Engineer: The target is a DUF1499 domain-containing protein from Bacillus coahuilensis: MVIQIQNPLTPCKRGSKNCVSSVNNPSHSYSYIEPISFHNTPSSGDILSLIKSELKNDRHATLTEERDHFLHYVFTTSWLNFKDEVYFFHDQNEKVVHIKSSSRIGYYDFHTNRKRLDRIRHAIETNMQIK

The starting design is a 79-residue minibinder: SFIDEIIKEAKRIQERSDEMSDEEFEATVLRLLQALGERSGDYELLRREARRSGLSEDEFAAAIFNILVMTAKIKFPNQ

Predicted complex (target, then binder):
Amino acid sequence: MVIQIQNPLTPCKRGSKNCVSSVNNPSHSYSYIEPISFHNTPSSGDILSLIKSELKNDRHATLTEERDHFLHYVFTTSWLNFKDEVYFFHDQNEKVVHIKSSSRIGYYDFHTNRKRLDRIRHAIETNMQIK
Amino acid sequence: SFIDEIIKEAKRIQERSDEMSDEEFEATVLRLLQALGERSGDYELLRREARRSGLSEDEFAAAIFNILVMTAKIKFPNQ
Repeated sequence: MVIQIQNPLTPCKRGSKNCVSSVNNPSHSYSYIEPISFHNTPSSGDILSLIKSELKNDRHATLTEERDHFLHYVFTTSWLNFKDEVYFFHDQNEKVVHIKSSSRIGYYDFHTNRKRLDRIRHAIETNMQIK
Repeated sequence: SFIDEIIKEAKRIQERSDEMSDEEFEATVLRLLQALGERSGDYELLRREARRSGLSEDEFAAAIFNILVMTAKIKFPNQ
């Protein structure tokens, strides 16, 4: 192993109730979410393309930054245009996609950030099974 | 007023969030929103409008609670 790409995702602030991330300490039950794992080891390009394909049909999602192993989306709510920051990072060594979803403002999200990431995980897993 | 008291209570609930389990906190917020909905026709109108816009019940609850807390911080910063 010659090259290591650092995970740019940061944990949710301790005690927050409007943020979930896979880089949080698992003991932080509200904020921790498992990363996306896969049994087949697709290339980073294939994984990022799958995520982009899934989110292309989501009218609330806007891709704001893409790097070789990294995606950043902003999700905008349909009613009051609140914004959530969503991040994906493919860690080739761990063979996972680290994920984070965080409300830009507010205090409690009623698990909507978690539900968003769970929905995306399920859709990705379903598309991989189709192949 | 009743609405002002709901707004102030939302802020107090948010400030006490670390004193509760996640389940207790959510239940307390839902009781506040239920009390608002029982006495406010505007709440039900907003709920219907949000549903037409595609929000889930959880997304609506989050929006309303966060607006109440933000409003309290503006209108009642010392309470």

What does the site look like?

Analyst: The structures and binding effects discussed here are all computed predictions, not measurements. The site is mostly loops. The binder's third and fourth helices and the loop between them surround target Trp79. Target Tyr107, Tyr108 and Phe110 form an aromatic stretch met by the first, second and fourth helices. Binder Asp22 and Asp58 make salt bridges with target Lys17 and Lys115, respectively.

Engineer: With the starting binder as the parent sequence, what does p.Leu30Phe do?

Analyst: It is predicted to be strongly deleterious. Either side chain rests against target Phe110 from the second helix, but in the variant binder Phe25 loses contact with target Lys17. The bulkier ring may shift the helix.

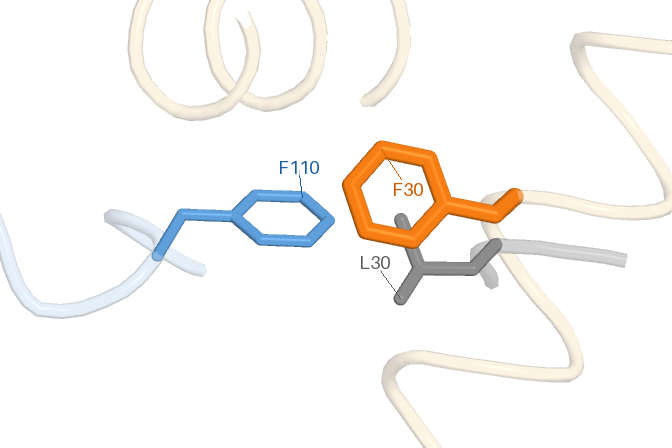
The replacement p.Leu30Phe beside target Phe110, with the old side chain gray, the new one orange and the target blue. In every panel, a dashed line is a polar contact in that particular model; the text goes by what most predictions agree on, which may be fewer bonds.

Engineer: What about p.Gln14Lys + p.Ala50Arg + p.Phe60Ala?

Analyst: The prediction is strongly deleterious. In the parent sequence, Gln14 touches target Tyr107, while Ala50 and Phe60 meet target Trp79. The variant cannot be placed reliably on the target. Crowding that tryptophan while removing an aromatic neighbour could be responsible, but the replacements cannot be judged separately.

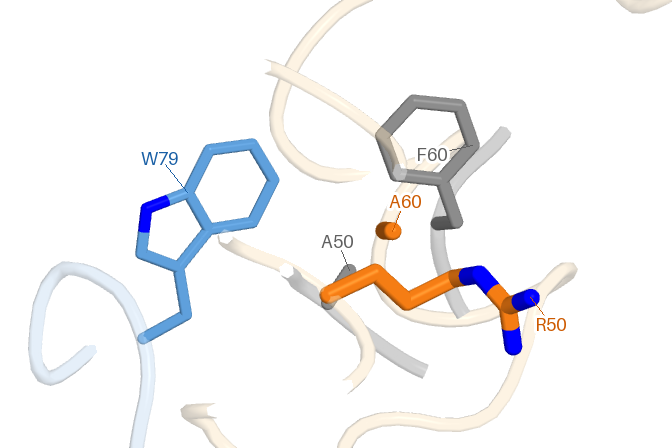
The replacements p.Phe60Ala and p.Ala50Arg around target Trp79.

Engineer: And p.Ile64Trp, in the fourth helix?

Analyst: This is predicted to be highly deleterious. Like the isoleucine, the new ring contacts target Trp79. However, binder Ser53 loses its backbone hydrogen bond to target Ser78 and its contact with target Trp79, and binder Met70 leaves target Tyr107. The extra bulk seems to displace other parts of the interface.

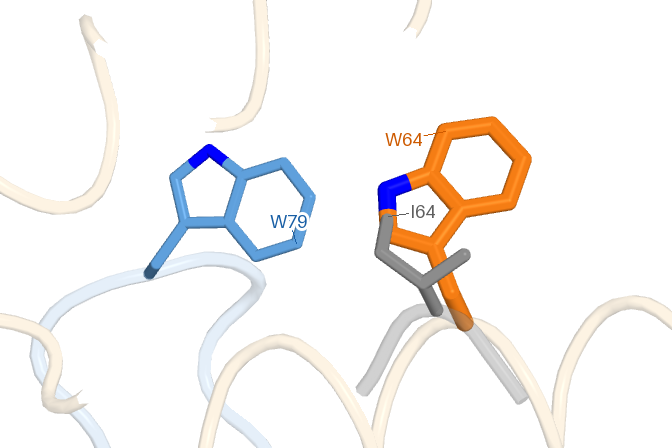
The replacement p.Ile64Trp with target Trp79.

Engineer: How does p.Gln14Glu + p.Glu49Ser + p.Lys73Arg fare?

Analyst: It is predicted to be neutral, so the parent sequence stays. Binder positions 14 and 73 still lie against target Tyr107. Binder Ser49 forms a hydrogen bond to target Trp79, which the glutamate only grazes, yet the combination shows no net gain.

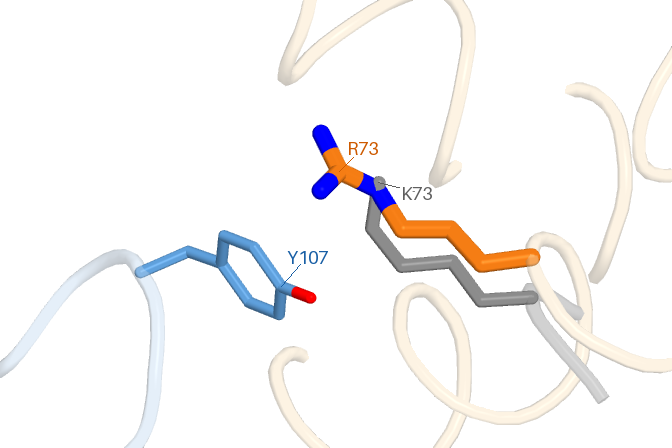
The replacement p.Lys73Arg next to target Tyr107.

Engineer: What happens with p.Met70Arg?

Analyst: A strongly deleterious effect is predicted. The methionine, in the fourth helix, covers target Ile105 and Tyr107, whereas arginine hardly engages either. Binder Asn66 gains packing against target Tyr107, but that does not compensate. A charged group probably suits this nonpolar patch poorly.

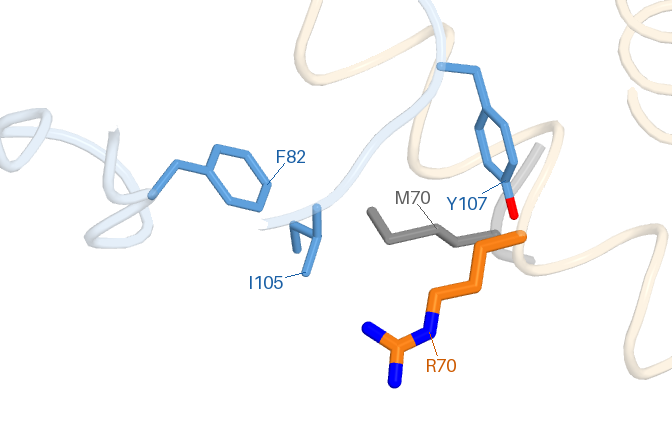
The replacement p.Met70Arg among target Phe82, Ile105 and Tyr107.

Engineer: And p.Gln34Arg + p.Glu49Ser + p.Ile74Ala?

Analyst: This variant is predicted to be beneficial and becomes the parent sequence. In the third helix, Ser49 again turns a marginal contact with target Trp79 into a hydrogen bond, plausibly between its hydroxyl and the ring NH. Binder positions 34 and 74 have no persistent target contact before or after. Since the same serine appears in the neutral variant, it cannot take the credit alone, and the contacts leave the difference unexplained.

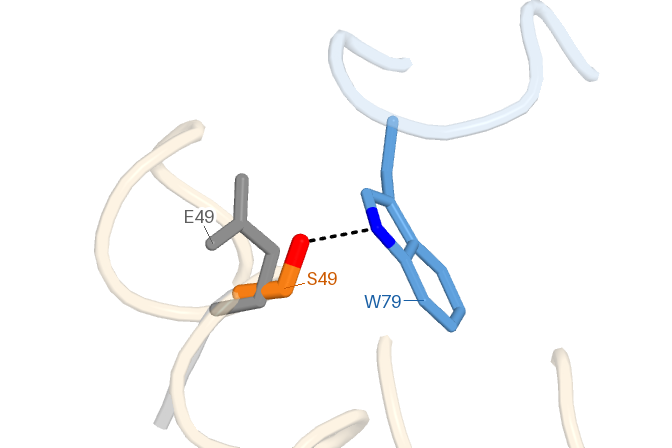
The replacement p.Glu49Ser beside target Trp79.

Engineer: From that parent sequence, what does p.Lys8Arg + p.Ser17Gly + p.Phe25His do?

Analyst: It is predicted to be severely deleterious, with no dependable binding geometry. In the parent sequence, binder Ser17 and Phe25 both touch target Lys17, and Phe25 also meets target Tyr108; binder Lys8 has no stable target partner. Glycine may loosen the first helix, and histidine offers a more polar ring, though neither effect is isolated.

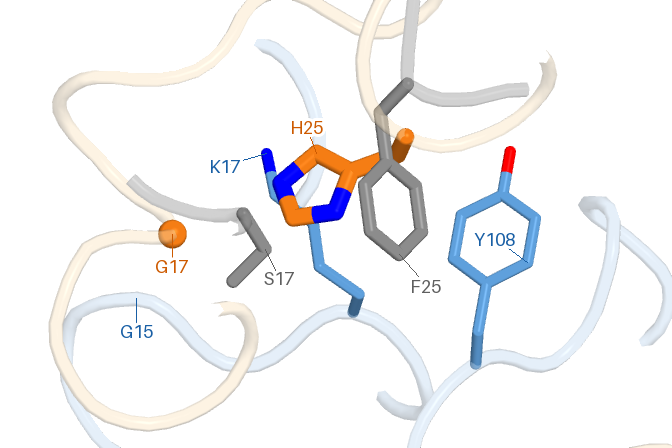
The replacements p.Phe25His and p.Ser17Gly with target Gly15, Lys17 and Tyr108.

Engineer: How about p.Ala50Ser + p.Ile67Arg + p.Val69Ala?

Analyst: Together they are predicted to be strongly deleterious. Their own contacts change little: binder position 50 keeps target Trp79, position 69 keeps target Tyr107, and position 67 still only brushes target Leu80 and Phe82. Elsewhere, binder Glu59 gains target Thr112, but binder Ser17 and Phe25 lose target Lys17, and binder Ser53 loses its hydrogen bond to target Ser78. Such scattered changes suggest that the whole binder sits differently.

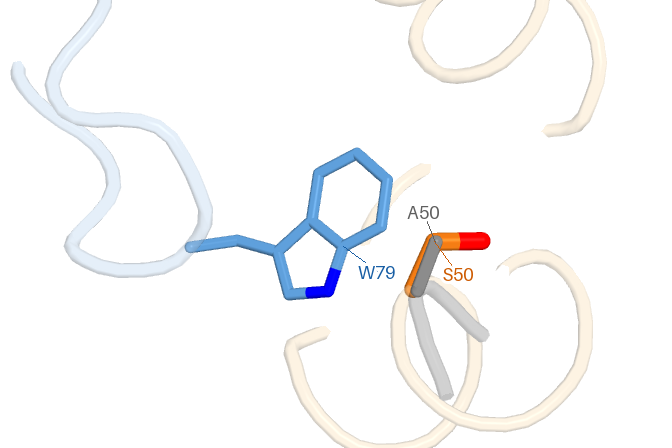
The replacement p.Ala50Ser near target Trp79.

Engineer: What does p.Met70Phe give?

Analyst: The predicted effect is neutral, and methionine is retained. The ring preserves the contacts with target Ile105 and Tyr107 and adds target Gly106, while binder Glu59 picks up target Thr112. Taken with the arginine result, this suggests that nonpolar character matters more here than exact shape, and that extra contacts need not bring a gain.

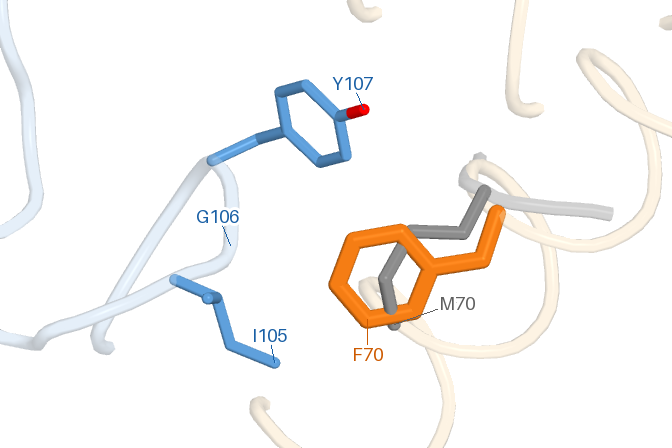
The replacement p.Met70Phe alongside target Ile105, Gly106 and Tyr107.

Engineer: And p.Asp22Gln + p.Val29Asp + p.Ala62Lys?

Analyst: That is predicted to be highly deleterious, and no trustworthy complex emerges. Glutamine lacks the charge with which binder Asp22, lying against target Tyr30, pairs with target Lys17. Binder Val29 and Ala62 both touch target Phe110, and Ala62 also meets target Asp109. Burying new charges beside that ring is probably costly, and lysine may not fit.

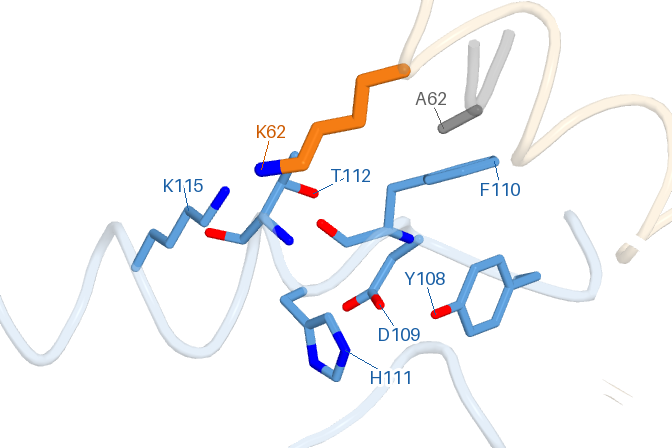
The replacement p.Ala62Lys, overlaid on the parent pose, with target Tyr108, Asp109, Phe110, His111, Thr112 and Lys115.

Engineer: What is expected of p.Glu26Gln + p.Leu33Phe + p.Phe65Tyr?

Analyst: A strongly deleterious effect is expected. In the parent sequence, Glu26 hydrogen-bonds to target Tyr108 and His111 and lies against target Phe110. Binder Phe65 also meets that tyrosine, while binder Leu33 skims that phenylalanine. The variant's placement is uncertain, so altered hydrogen bonding and crowding by larger side chains are only possible explanations.

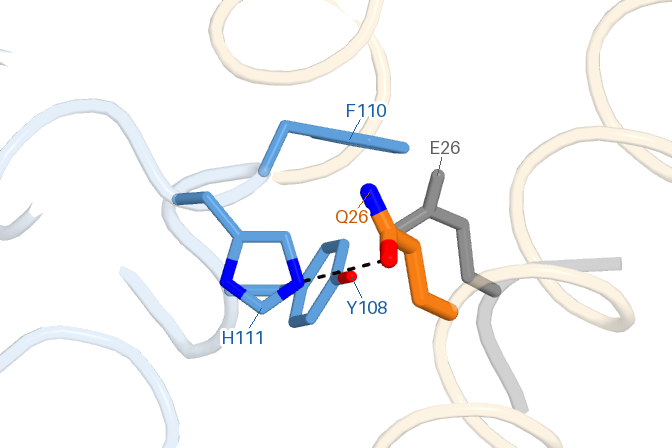
The replacement p.Glu26Gln with target Tyr108, Phe110 and His111.

Engineer: What about p.Ala50Phe alone?

Analyst: It is predicted to be strongly deleterious. The phenylalanine touches target Trp79, as alanine does, but binder Leu46 and Ser53 lose their packing against that ring and binder Ser49 loses its hydrogen bond to it. Alanine apparently leaves room for the tryptophan to settle against the third helix.

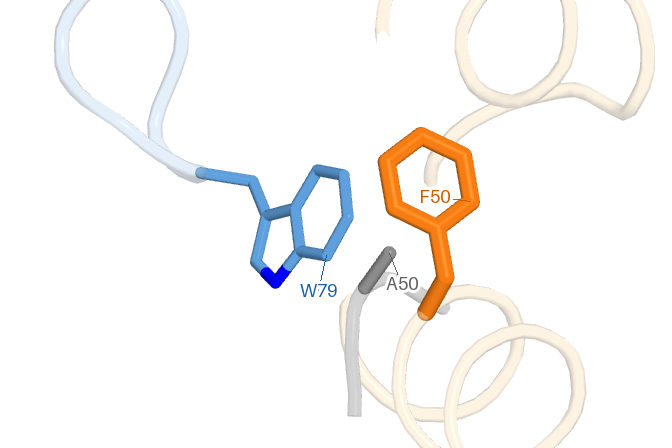
The replacement p.Ala50Phe beside target Trp79.

Engineer: And p.Ala50Leu + p.Leu55Asn + p.Asn66Phe?

Analyst: The prediction is severely deleterious, without a convincing bound arrangement. Binder Ala50 and the loop residue Leu55 normally flank target Trp79, with Leu55 also touching target Ser78. Binder Asn66 sits against target Gly106 and hydrogen-bonds to the backbone of target Tyr107 and Tyr108, which a phenylalanine side chain cannot do. Both regions may therefore suffer.

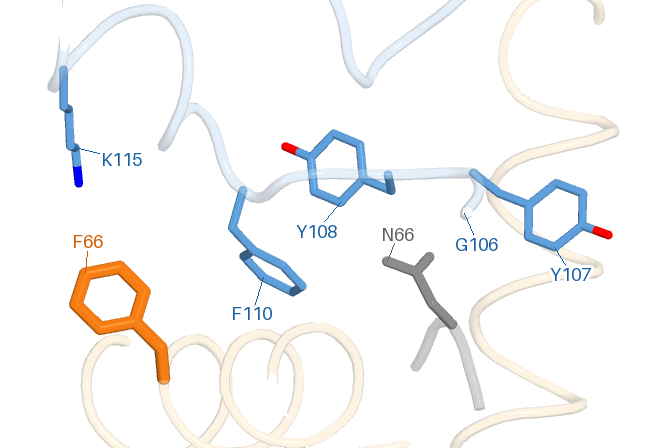
The replacement p.Asn66Phe, overlaid on the parent pose, with target Gly106, Tyr107, Tyr108, Phe110 and Lys115.

Engineer: How does p.Asp58His compare with the parent sequence?

Analyst: It is predicted to be deleterious. This fourth-helix position still touches target Phe110, but its salt bridge to target Lys115 becomes a hydrogen bond. Packing is also lost between binder Glu26 and target Tyr108, and between binder Met70 and target Tyr107. A negative charge is probably the better partner for the lysine.

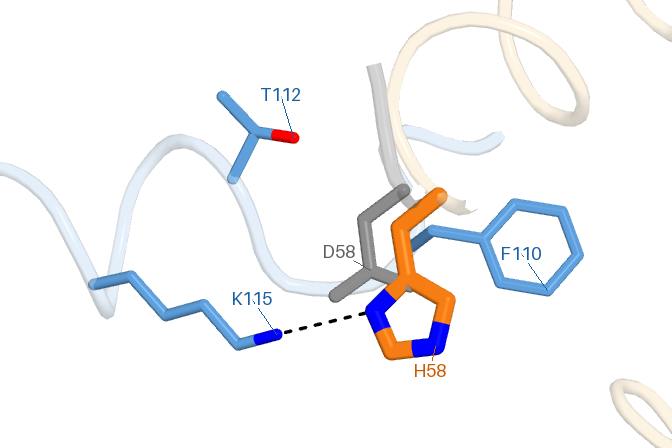
The replacement p.Asp58His near target Phe110, Thr112 and Lys115.

Engineer: What follows from p.Phe25Leu + p.Ser49Phe + p.Ile67Phe?

Analyst: The set is predicted to be highly deleterious, and its position on the target is unresolved. It removes the binder ring that meets target Lys17 and Tyr108 and the hydroxyl beside target Trp79. It also adds bulk where binder Ile67 lightly touches target Leu80 and Phe82. Any of these could contribute.

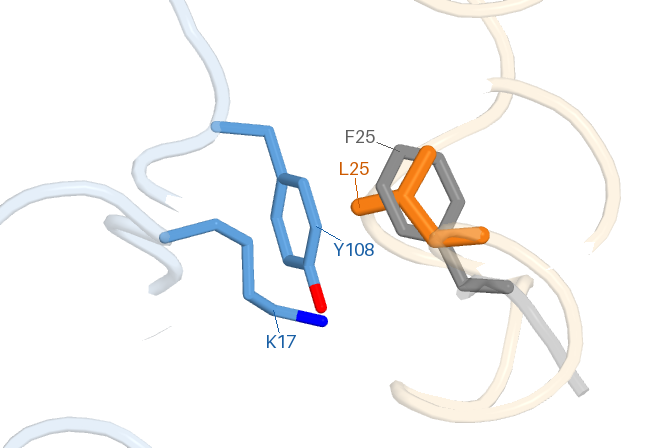
The replacement p.Phe25Leu with target Lys17 and Tyr108.

Engineer: And p.Ala61Leu?

Analyst: This replacement is predicted to be beneficial and joins the parent sequence. Both alanine and leucine contact target Phe110 from the fourth helix, so there is no new partner. The longer nonpolar side chain probably fills spare space and covers the ring more fully.

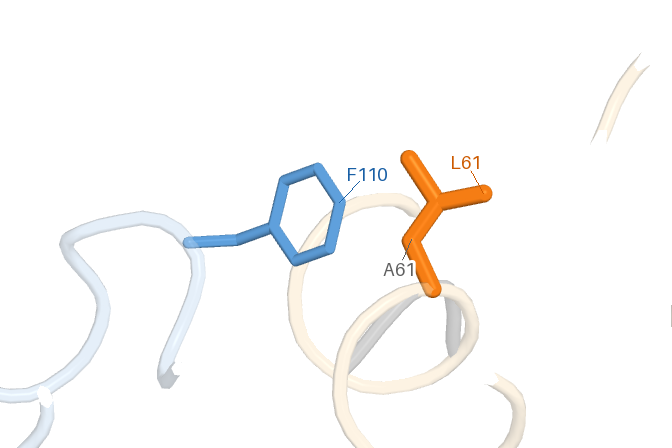
The replacement p.Ala61Leu next to target Phe110.

Engineer: What about p.Asp22Leu + p.Glu59Met + p.Asn66Ile?

Analyst: It is predicted to be strongly deleterious, with no reliable fit, so it is not carried forward. In the parent sequence, Asp22 pairs with target Lys17, Glu59 touches target Thr112, and Asn66 bonds to the backbone of target Tyr107 and Tyr108. Nonpolar side chains cannot reproduce the salt bridge or those hydrogen bonds, a likely reason, although each replacement's share is unknown.

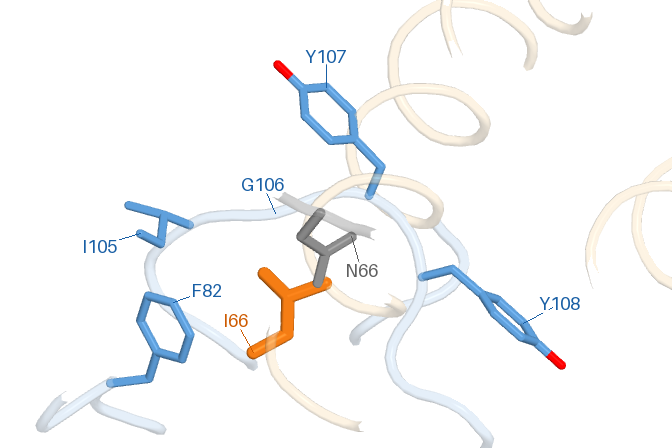
The replacement p.Asn66Ile, overlaid on the parent pose, with target Phe82, Ile105, Gly106, Tyr107 and Tyr108.

Engineer: Which design is best overall?

Analyst: The one carrying p.Gln34Arg + p.Glu49Ser + p.Ala61Leu + p.Ile74Ala. Relative to the start, that combination is predicted to be strongly beneficial, and its interface is modelled with confidence.

Its sequence is: SFIDEIIKEAKRIQERSDEMSDEEFEATVLRLLRALGERSGDYELLRRSARRSGLSEDEFLAAIFNILVMTAKAKFPNQ

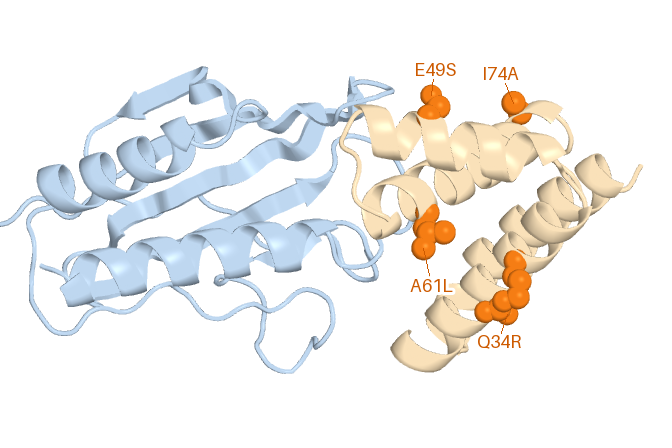
The whole final complex, with the target pale blue, the binder pale orange and side chains that differ from the start as orange spheres.

Engineer: So what does this target want from a binder?

Analyst: The predictions favor close, largely nonpolar packing around its aromatic loop residues. At target Trp79, that means a small binder Ala50 among Leu46, Ser53, Leu55 and Phe60, with Ser49 offering a hydrogen bond. At target Phe110, they favor binder Leu61, the only individually isolated gain, alongside Val29 and Leu30. Over target Ile105 and Tyr107, either methionine or phenylalanine serves at binder position 70.

They also favor a negative charge at binder position 58, facing target Lys115. Keeping the binder's acidic Asp22, aromatic Phe25 and hydrogen-bonding Glu26 and Asn66 looks advisable, though that evidence comes from combined replacements. They disfavor phenylalanine at binder positions 30 and 50, tryptophan at 64 and arginine at 70. Added bulk appears to help only where it leaves the surrounding packing and polar bonds largely in place.